# Substitutions in a minibinder against a bacterial type III effector

The target is a bacterial type III effector.

Target sequence: MPITTFINKVKTNQSVSFDDTMHIINEHYQYTPTTFSNGLGDNSVTNAAGSNEGSCKIFAFAQLNQLDQQHTLNLFGDFYHQDVLNDPDGNDHQNIRNFMQYGWEGIQFSETNSLRLK

Starting minibinder sequence: QPPAPAVFDAIDARGRLRRILLDRESGEFEYARRLSPRRVALYSRRDGREEETELEFASPAEAAEFIRILRGIIDA

In silico complex, binder last:
């Protein structure tokens, strides 16, 4: 599936799975592990390069394609829609939970080249 | 400590028996795609290399359980 077709699907609020998102990213981009922070103030988390790679890829992809906060959350599929939303007091998927709270203002990458088109 | 490992047996695309250990500690599994009721494409990353392994399970129920357990060891 072309990137533009997938982005239009997301922007029109059509359902995508985490596996669909990961497949599109890995099909079209070469990934370089990078460090990124997520959140603001005392609740900010730093993800070292090579850790939390699903979140790293999704936030880098969404940033490159200028997706808003909600469209970006939808890229996580059921990790967001079920695991996080059905358990608001949970301790899993902290990158999703922080992004829900702080949005794009809380995201900062150490490098701007996590994803490069193949 | 992460959850105890889960072990699955499947047949790869070359007809060989593969034993797959699903373990959060390794961090090597990224995602999977269900190709058919018994067939799964497993995507992993190890030592900077992305690999795709096609697996055929003994039953649709076992393929579904593999995907369910894999999803449970991913922290997105």

All structures here are computed rather than measured, so every effect on binding is a prediction.

## 1. Arg71Tyr and Ile74Tyr

The first variant combines Arg71Tyr and Ile74Tyr in the binder, and predicted binding is greatly reduced relative to the starting design. Arg71, on the binder's helix, forms a salt bridge with target Asp83, hydrogen-bonds to the backbone of target Asp78, and lies against both Asp78 and Phe79. Binder Ile74, in the following loop, rests on the same phenylalanine. With two tyrosines the binder cannot be placed reliably, and the loss cannot be assigned to either one.

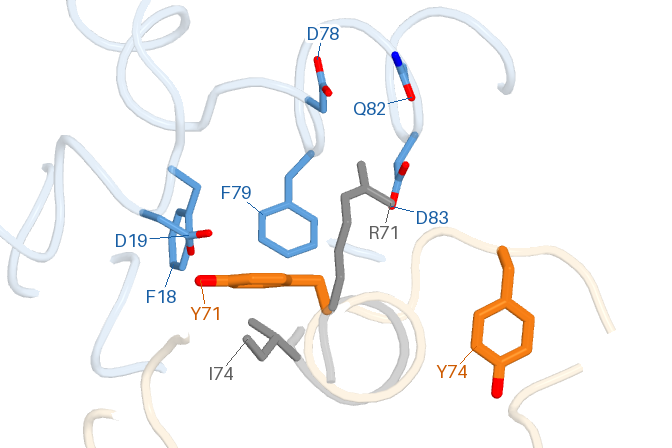
Arg71Tyr and Ile74Tyr laid onto the earlier pose, with old side chains gray, new ones orange, and target Phe18, Asp78, Phe79, Asp83 and neighbors blue. Dashes in these pictures mark polar contacts in a single prediction; the description keeps to bonds found in a majority of the models.

## 2. Ala76Arg

Ala76Arg, at the binder's last residue, also sharply reduces predicted binding. The alanine sits against target Phe76 and Phe79 while its backbone hydrogen-bonds to target His93. The variant has no dependable binding geometry, but a long, charged side chain is plausibly a poor match for this aromatic surface.

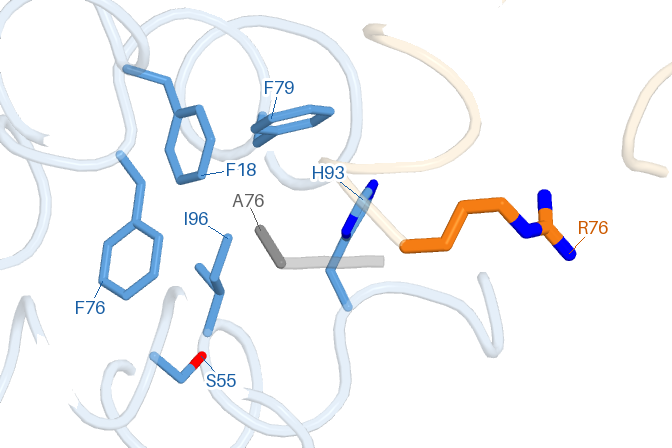
Ala76Arg superimposed on the earlier pose, near target Phe18, Phe76, Phe79, His93 and Ile96.

## 3. Ile74Lys

With Ile74Lys alone, predicted binding is greatly reduced. Isoleucine offers target Phe79 a branched hydrocarbon surface, whereas lysine brings a charge that is costly to shield from water. That may be the reason, though the modeled complex is too uncertain to show what the lysine does. The starting design remains the running best.

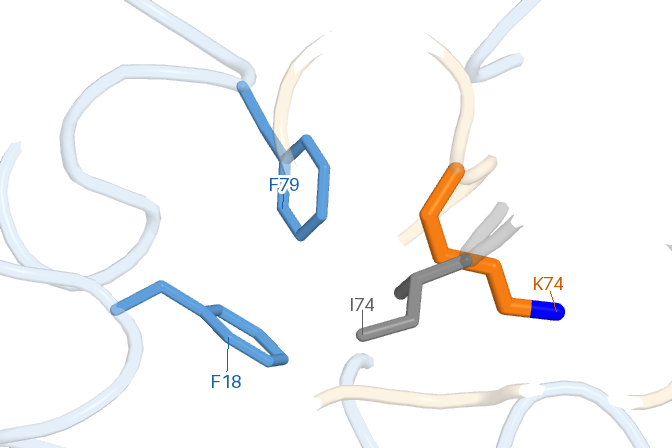
Ile74Lys beside target Phe18 and Phe79.

## 4. Ile67Lys

Ile67Lys, on the binder's helix, improves predicted binding. The isoleucine has no persistent contact with the target, while the lysine reaches target Asp19 and forms a salt bridge. The likely benefit is that a charge pair is added without giving up an existing contact. This variant becomes the running best.

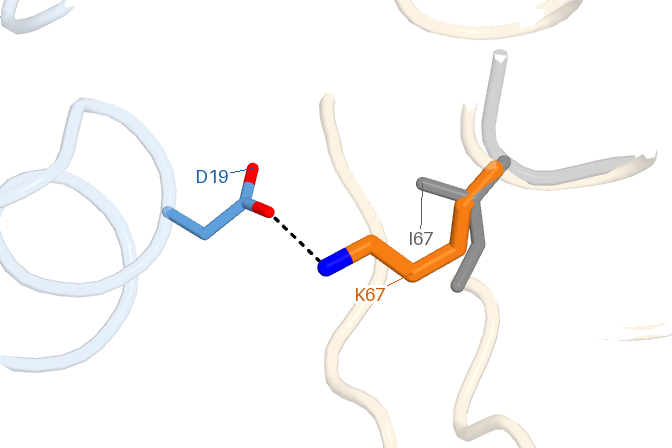
Ile67Lys with target Asp19.

## 5. Ala76Leu

Predicted binding improves when Ala76Leu is added. Leucine keeps the contacts with target Phe76 and Phe79 and extends to target Phe18, Gly54 and Ile96. Its backbone still hydrogen-bonds to target His93 and now also to the backbones of Gln94 and Asn95, although binder Asp75 loses one hydrogen bond to that histidine. The larger side chain appears to fill a hydrophobic pocket that alanine only partly occupies. Leu76 joins Lys67 in the running best.

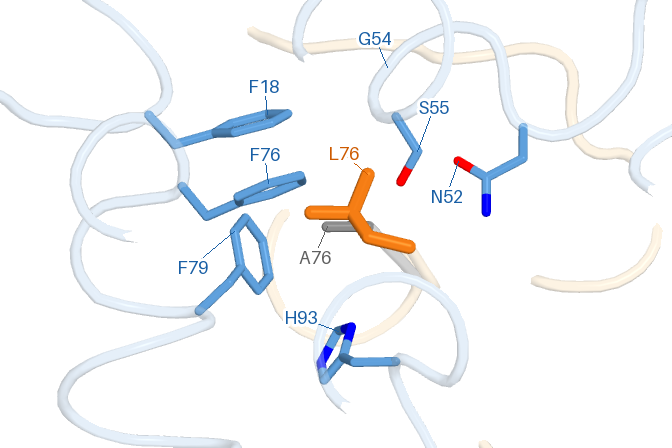
Ala76Leu among target Phe18, Gly54, Phe76, Phe79 and His93.

## 6. Arg33Val

On the binder's third strand, Arg33Val reduces predicted binding. Arginine lies against target His23 and hydrogen-bonds to it; valine instead touches target Asp19 and Met22. Its neighbors rearrange too. Binder Glu30 trades its salt bridge with target Lys57 for contacts with target Glu53, and binder Tyr31 loses packing against target Asp19 and His23 while gaining Gly54. A short, branched residue seems to seat this strand less favorably, and Arg33 stays.

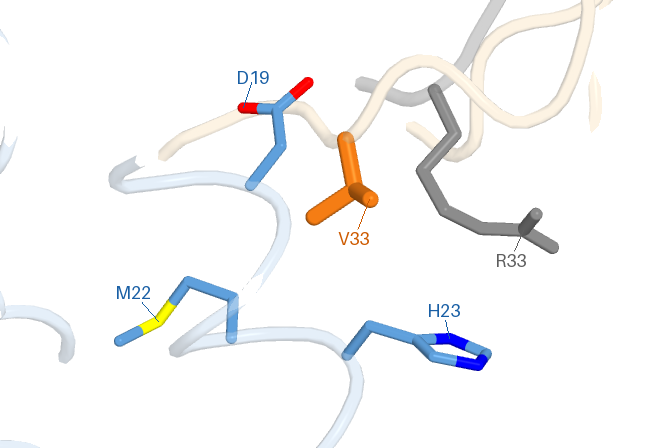
Arg33Val alongside target Asp19, Met22 and His23.

## 7. Leu76Asp

Leu76Asp causes a large reduction in predicted binding. Aspartate contacts target Asn52 and Gly54 and hydrogen-bonds to the backbones of Gly54 and Ser55, but gives up the three target phenylalanines and Ile96 that surround the leucine. Binder Glu30 and Tyr31 also gain hydrogen bonds. These polar additions apparently cannot pay for vacating the hydrophobic pocket, and the running best keeps Leu76.

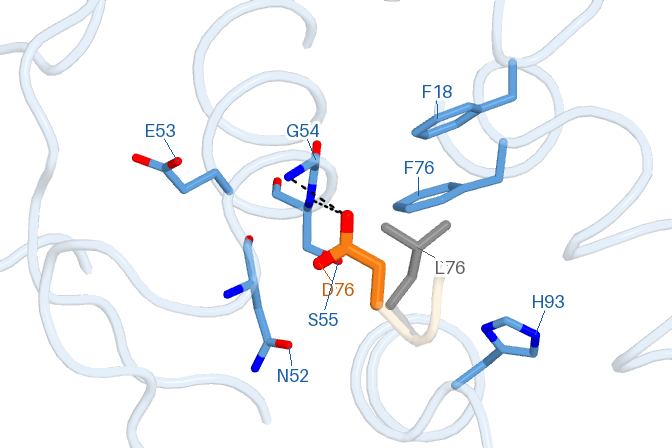
Leu76Asp with target Phe18, Asn52, Gly54, Ser55 and Phe76.

## 8. Glu50Arg and Arg71Lys

Together, Glu50Arg and Arg71Lys leave predicted binding about the same. On the binder's fifth strand, Arg50 replaces a salt bridge to target Lys57 with a close approach of like charges. Lys71 keeps the salt bridge to target Asp83 and lies against target Asp78 and Phe79, but lacks arginine's hydrogen bond to the Asp78 backbone. Lysine thus looks like a reasonable stand-in, although the contacts do not explain why the charge reversal at 50 is tolerated. Neither substitution is kept.

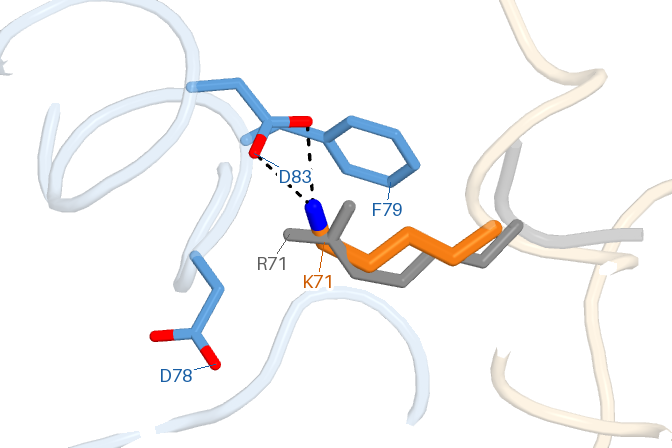
Arg71Lys next to target Asp78, Phe79 and Asp83.

## 9. Ile69Ala and Gly72Arg

Two helix substitutions, Ile69Ala and Gly72Arg, improve predicted binding. Neither position makes a lasting contact with the target before or after. Elsewhere, binder Glu30 gains a hydrogen bond to target Asn26, binder Tyr31 gains one to target His23 while leaving target Phe18, and binder Tyr43 settles against that same histidine.

The effect is presumably indirect. Replacing glycine can steady a helix, and a smaller residue at 69 could alter how the helix meets the sheet, but the two contributions cannot be separated. Both enter the running best.

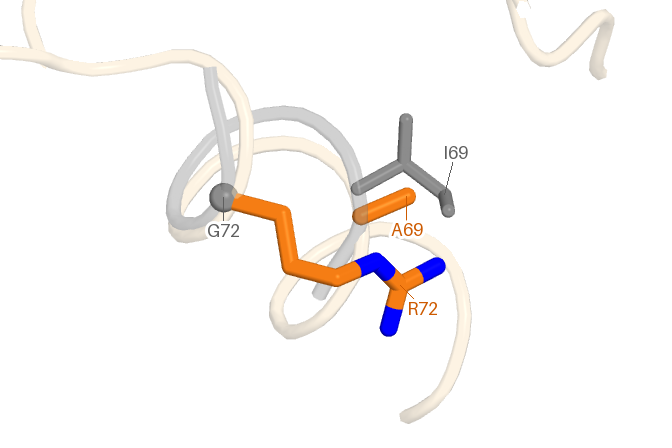
Ile69Ala and Gly72Arg, with no target residue near enough to be drawn.

## 10. Arg33Tyr and Ala64Asp

Predicted binding is greatly reduced by Arg33Tyr with Ala64Asp. Tyr33 rests on target Asp19 and His23 without arginine's hydrogen bond to the histidine. Binder Tyr31 switches its own hydrogen bond from target His23 to Asn26, and binder Glu30 loses its bond to that asparagine. Position 64 has no consistent target contact in either form, though aspartate could destabilize the helix there. Either substitution may be responsible, and both are dropped.

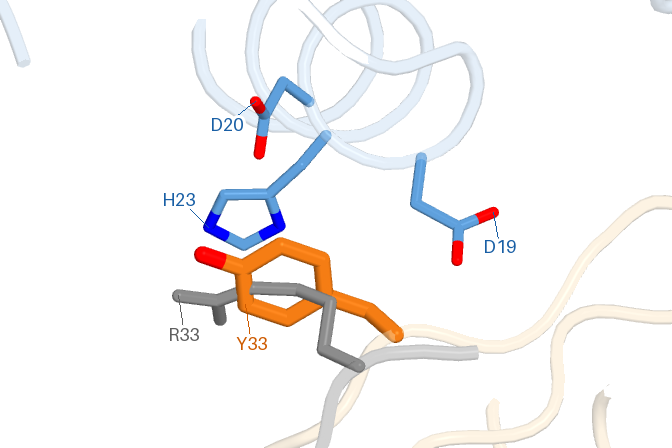
Arg33Tyr near target Asp19, Asp20 and His23.

## 11. Tyr31Gly and Arg45Leu

Pairing Tyr31Gly with Arg45Leu strongly reduces predicted binding. Binder Tyr31 covers target Asp19, Met22 and His23 and hydrogen-bonds to the histidine, whereas glycine only grazes Asp19. On the fourth strand, Arg45 forms a salt bridge with target Glu53 and leans on the target's own Tyr31; leucine merely lies against Glu53. New hydrogen bonds from binder Ala32 and Tyr43 evidently do not compensate. A ring and a charge pair disappear at once, so their costs are entangled, and the variant is set aside.

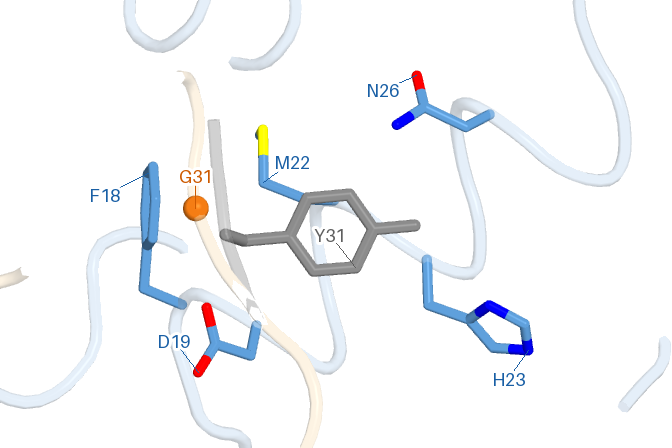
Tyr31Gly opposite target Phe18, Asp19, Met22, His23 and Asn26.

## 12. Leu76Ala

Leu76Ala restores the original last residue, and predicted binding is greatly reduced. A methyl group cannot span the target pocket from Phe18 to Ile96 as leucine does, which supports the case for filling it. The variant has no reliable placement at all, although the starting design had one with alanine here, a difference the contacts leave unexplained. Leu76 is retained.

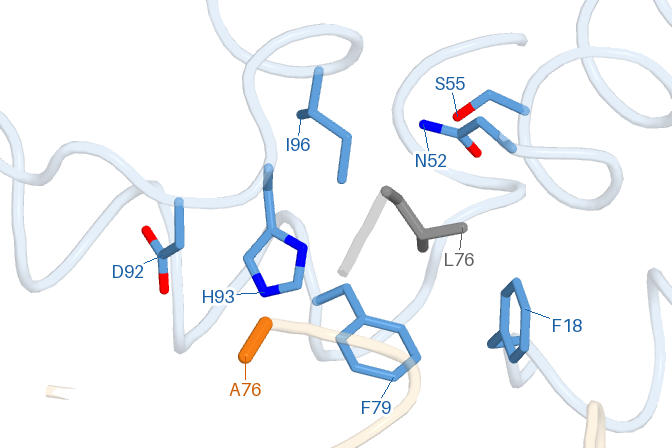
Leu76Ala overlaid on the earlier pose, with target Phe18, Phe79, His93 and Ile96.

## 13. Arg71Asn

With Arg71Asn, predicted binding is reduced. Asparagine still touches target Phe79 but loses the salt bridge to target Asp83 and both contacts with Asp78. Binder Tyr31 and Tyr43 each lose an interaction with target His23 as well. This acidic patch of the target probably prefers a long, positive side chain, consistent with the earlier tolerance of lysine. Arg71 stays.

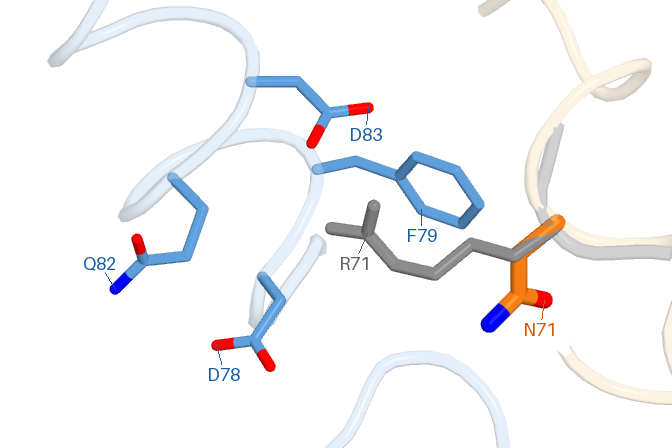
Arg71Asn beside target Asp78, Phe79, Gln82 and Asp83.

## 14. Glu30Asn

A large reduction in predicted binding follows from Glu30Asn on the third strand. Glutamate hydrogen-bonds to target Asn26 and pairs with target Lys57, despite sitting near the like charge of target Glu53. Asparagine holds no stable contact, and target His23 loses its hydrogen bond to binder Tyr31 and its packing with binder Tyr43. The glutamate's reach and charge seem worth much more than relief from the repulsion, and it remains in the running best.

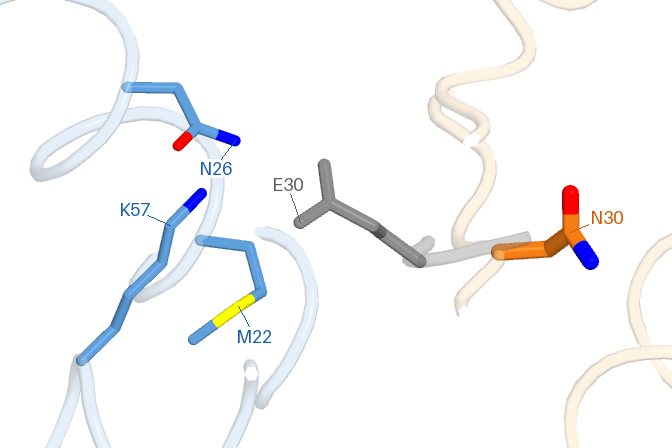
Glu30Asn with target Met22, Asn26 and Lys57.

## 15. Tyr31Leu and Glu50Ile

The variant carrying Tyr31Leu and Glu50Ile has greatly reduced predicted binding. Leucine preserves the contacts with target Asp19 and Met22 but neither touches nor hydrogen-bonds to His23. Ile50 only brushes target Asn26 and Lys57, and the salt bridge is gone. Binder Arg45 and Arg71 also lose some packing. Either substitution could contribute, and neither is carried forward.

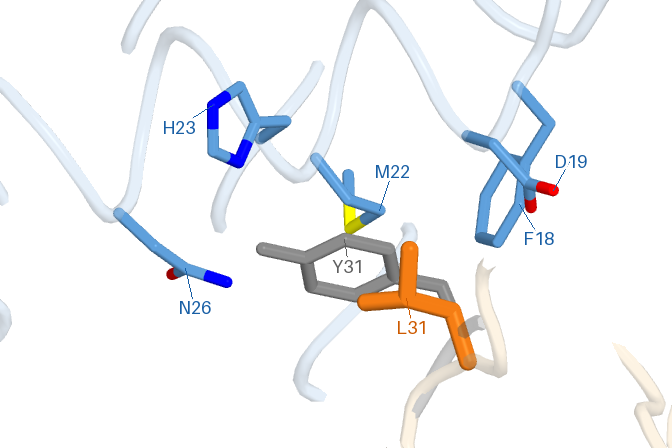
Tyr31Leu facing target Phe18, Asp19, Met22, His23 and Asn26.

## 16. Tyr31Val

Tyr31Val by itself sharply reduces predicted binding. Like leucine, valine contacts target Asp19 and Met22 but misses His23, and binder Tyr43 shifts from that histidine to target Asn26. This single substitution suggests that hydrophobicity alone is insufficient at 31. The tyrosine, which is kept, probably matters because it engages His23, though the roles of its ring and hydroxyl are not separated.

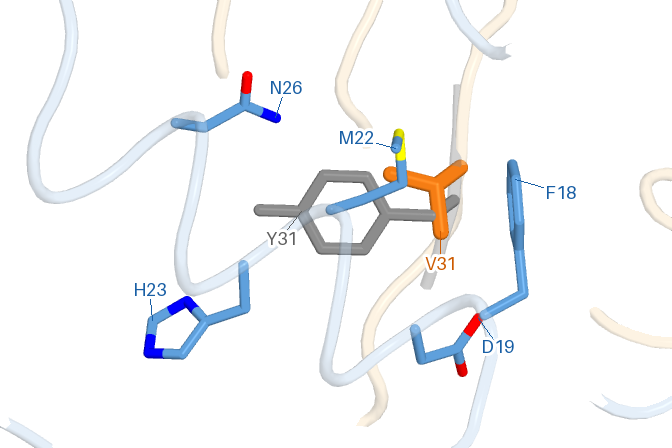
Tyr31Val near target Phe18, Asp19, Met22, His23 and Asn26.

## 17. Arg33Lys

Predicted binding is essentially unchanged by Arg33Lys. Lysine still lies against target His23 and exchanges the hydrogen bond to it for a salt bridge with target Asp20. Set beside the valine and tyrosine variants, this suggests that a long, flexible, positive side chain suits the position. The running best keeps arginine.

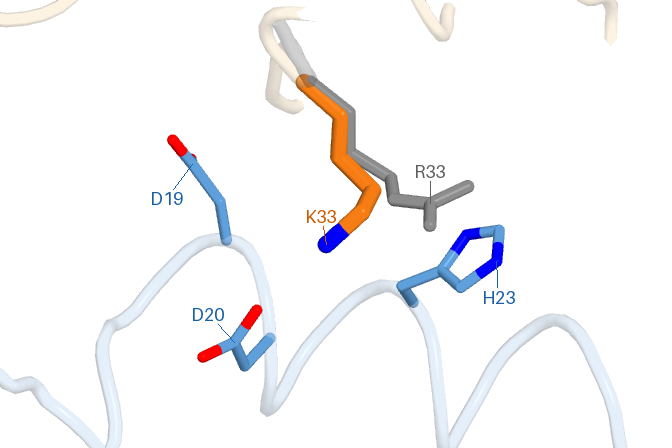
Arg33Lys alongside target Asp19, Asp20 and His23.

## 18. Asp75Pro

In the binder's terminal loop, Asp75Pro leaves predicted binding about level. Aspartate hydrogen-bonds to the backbone of target His93, whereas proline makes only a glancing contact with target Asn52. Binder Leu76 loses its backbone hydrogen bonds to target His93, Gln94 and Asn95 but keeps its side-chain packing, and binder Ile74 gains contact with target Phe18. The loop may depend more on hydrophobic burial than on those bonds, or the new contact may offset their loss. The substitution is not adopted.

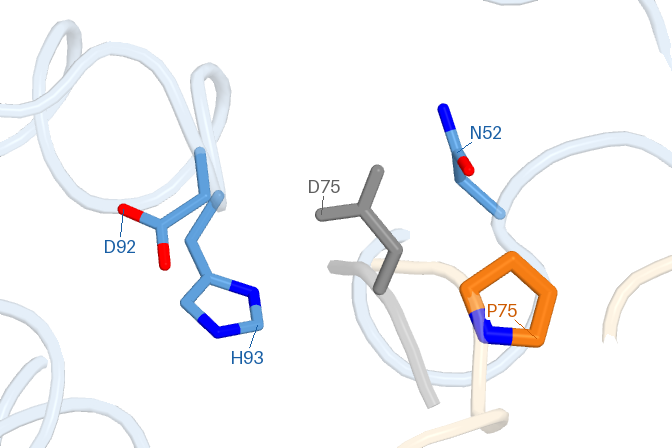
Asp75Pro with target Asn52, Asp92 and His93.

## The final design and what the target wants

The overall best is variant 9, which carries Ile67Lys, Ile69Ala, Gly72Arg and Ala76Leu. Its predicted binding is greatly improved over the starting design, and its interface is modeled with confidence.

Final sequence: QPPAPAVFDAIDARGRLRRILLDRESGEFEYARRLSPRRVALYSRRDGREEETELEFASPAEAAEFKRALRRIIDL

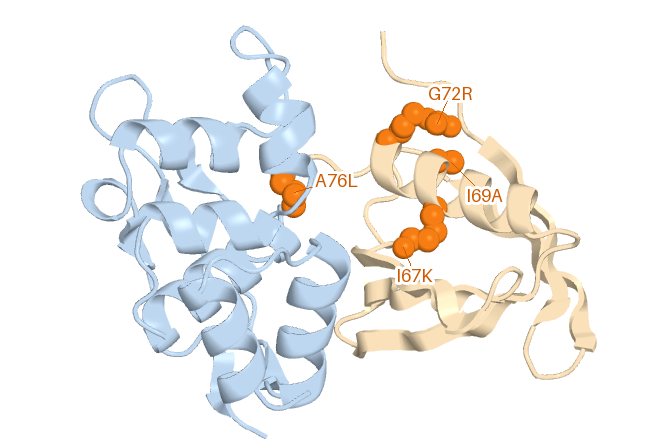
The whole final complex, with the target pale blue, the binder pale orange and the side chains that differ from the start as orange spheres.

The predictions favor a hydrophobic anchor at the binder's C terminus, with leucine at 76 in the pocket lined by target Phe18, Phe76, Phe79 and Ile96, and isoleucine at 74 against Phe79. On the binder's sheet, they favor tyrosine at 31 across target Asp19, Met22 and His23, glutamate at 30 reaching target Asn26 and Lys57, and arginine or lysine at 33 beside target His23.

On the binder's helix, long positive side chains suit the target's acidic residues: lysine at 67 for Asp19, and arginine or possibly lysine at 71 for Asp83. Binder Ala69 and Arg72 are favored as a pair, apparently through an indirect effect. Binder position 75 tolerates proline, while the preferences at 45 and 50 remain uncertain because neither is changed alone.

The predictions argue against a charge at binder position 74 or 76, an undersized residue at 76, an aliphatic replacement for the tyrosine at 31, and short, neutral side chains at 30, 33 or 71.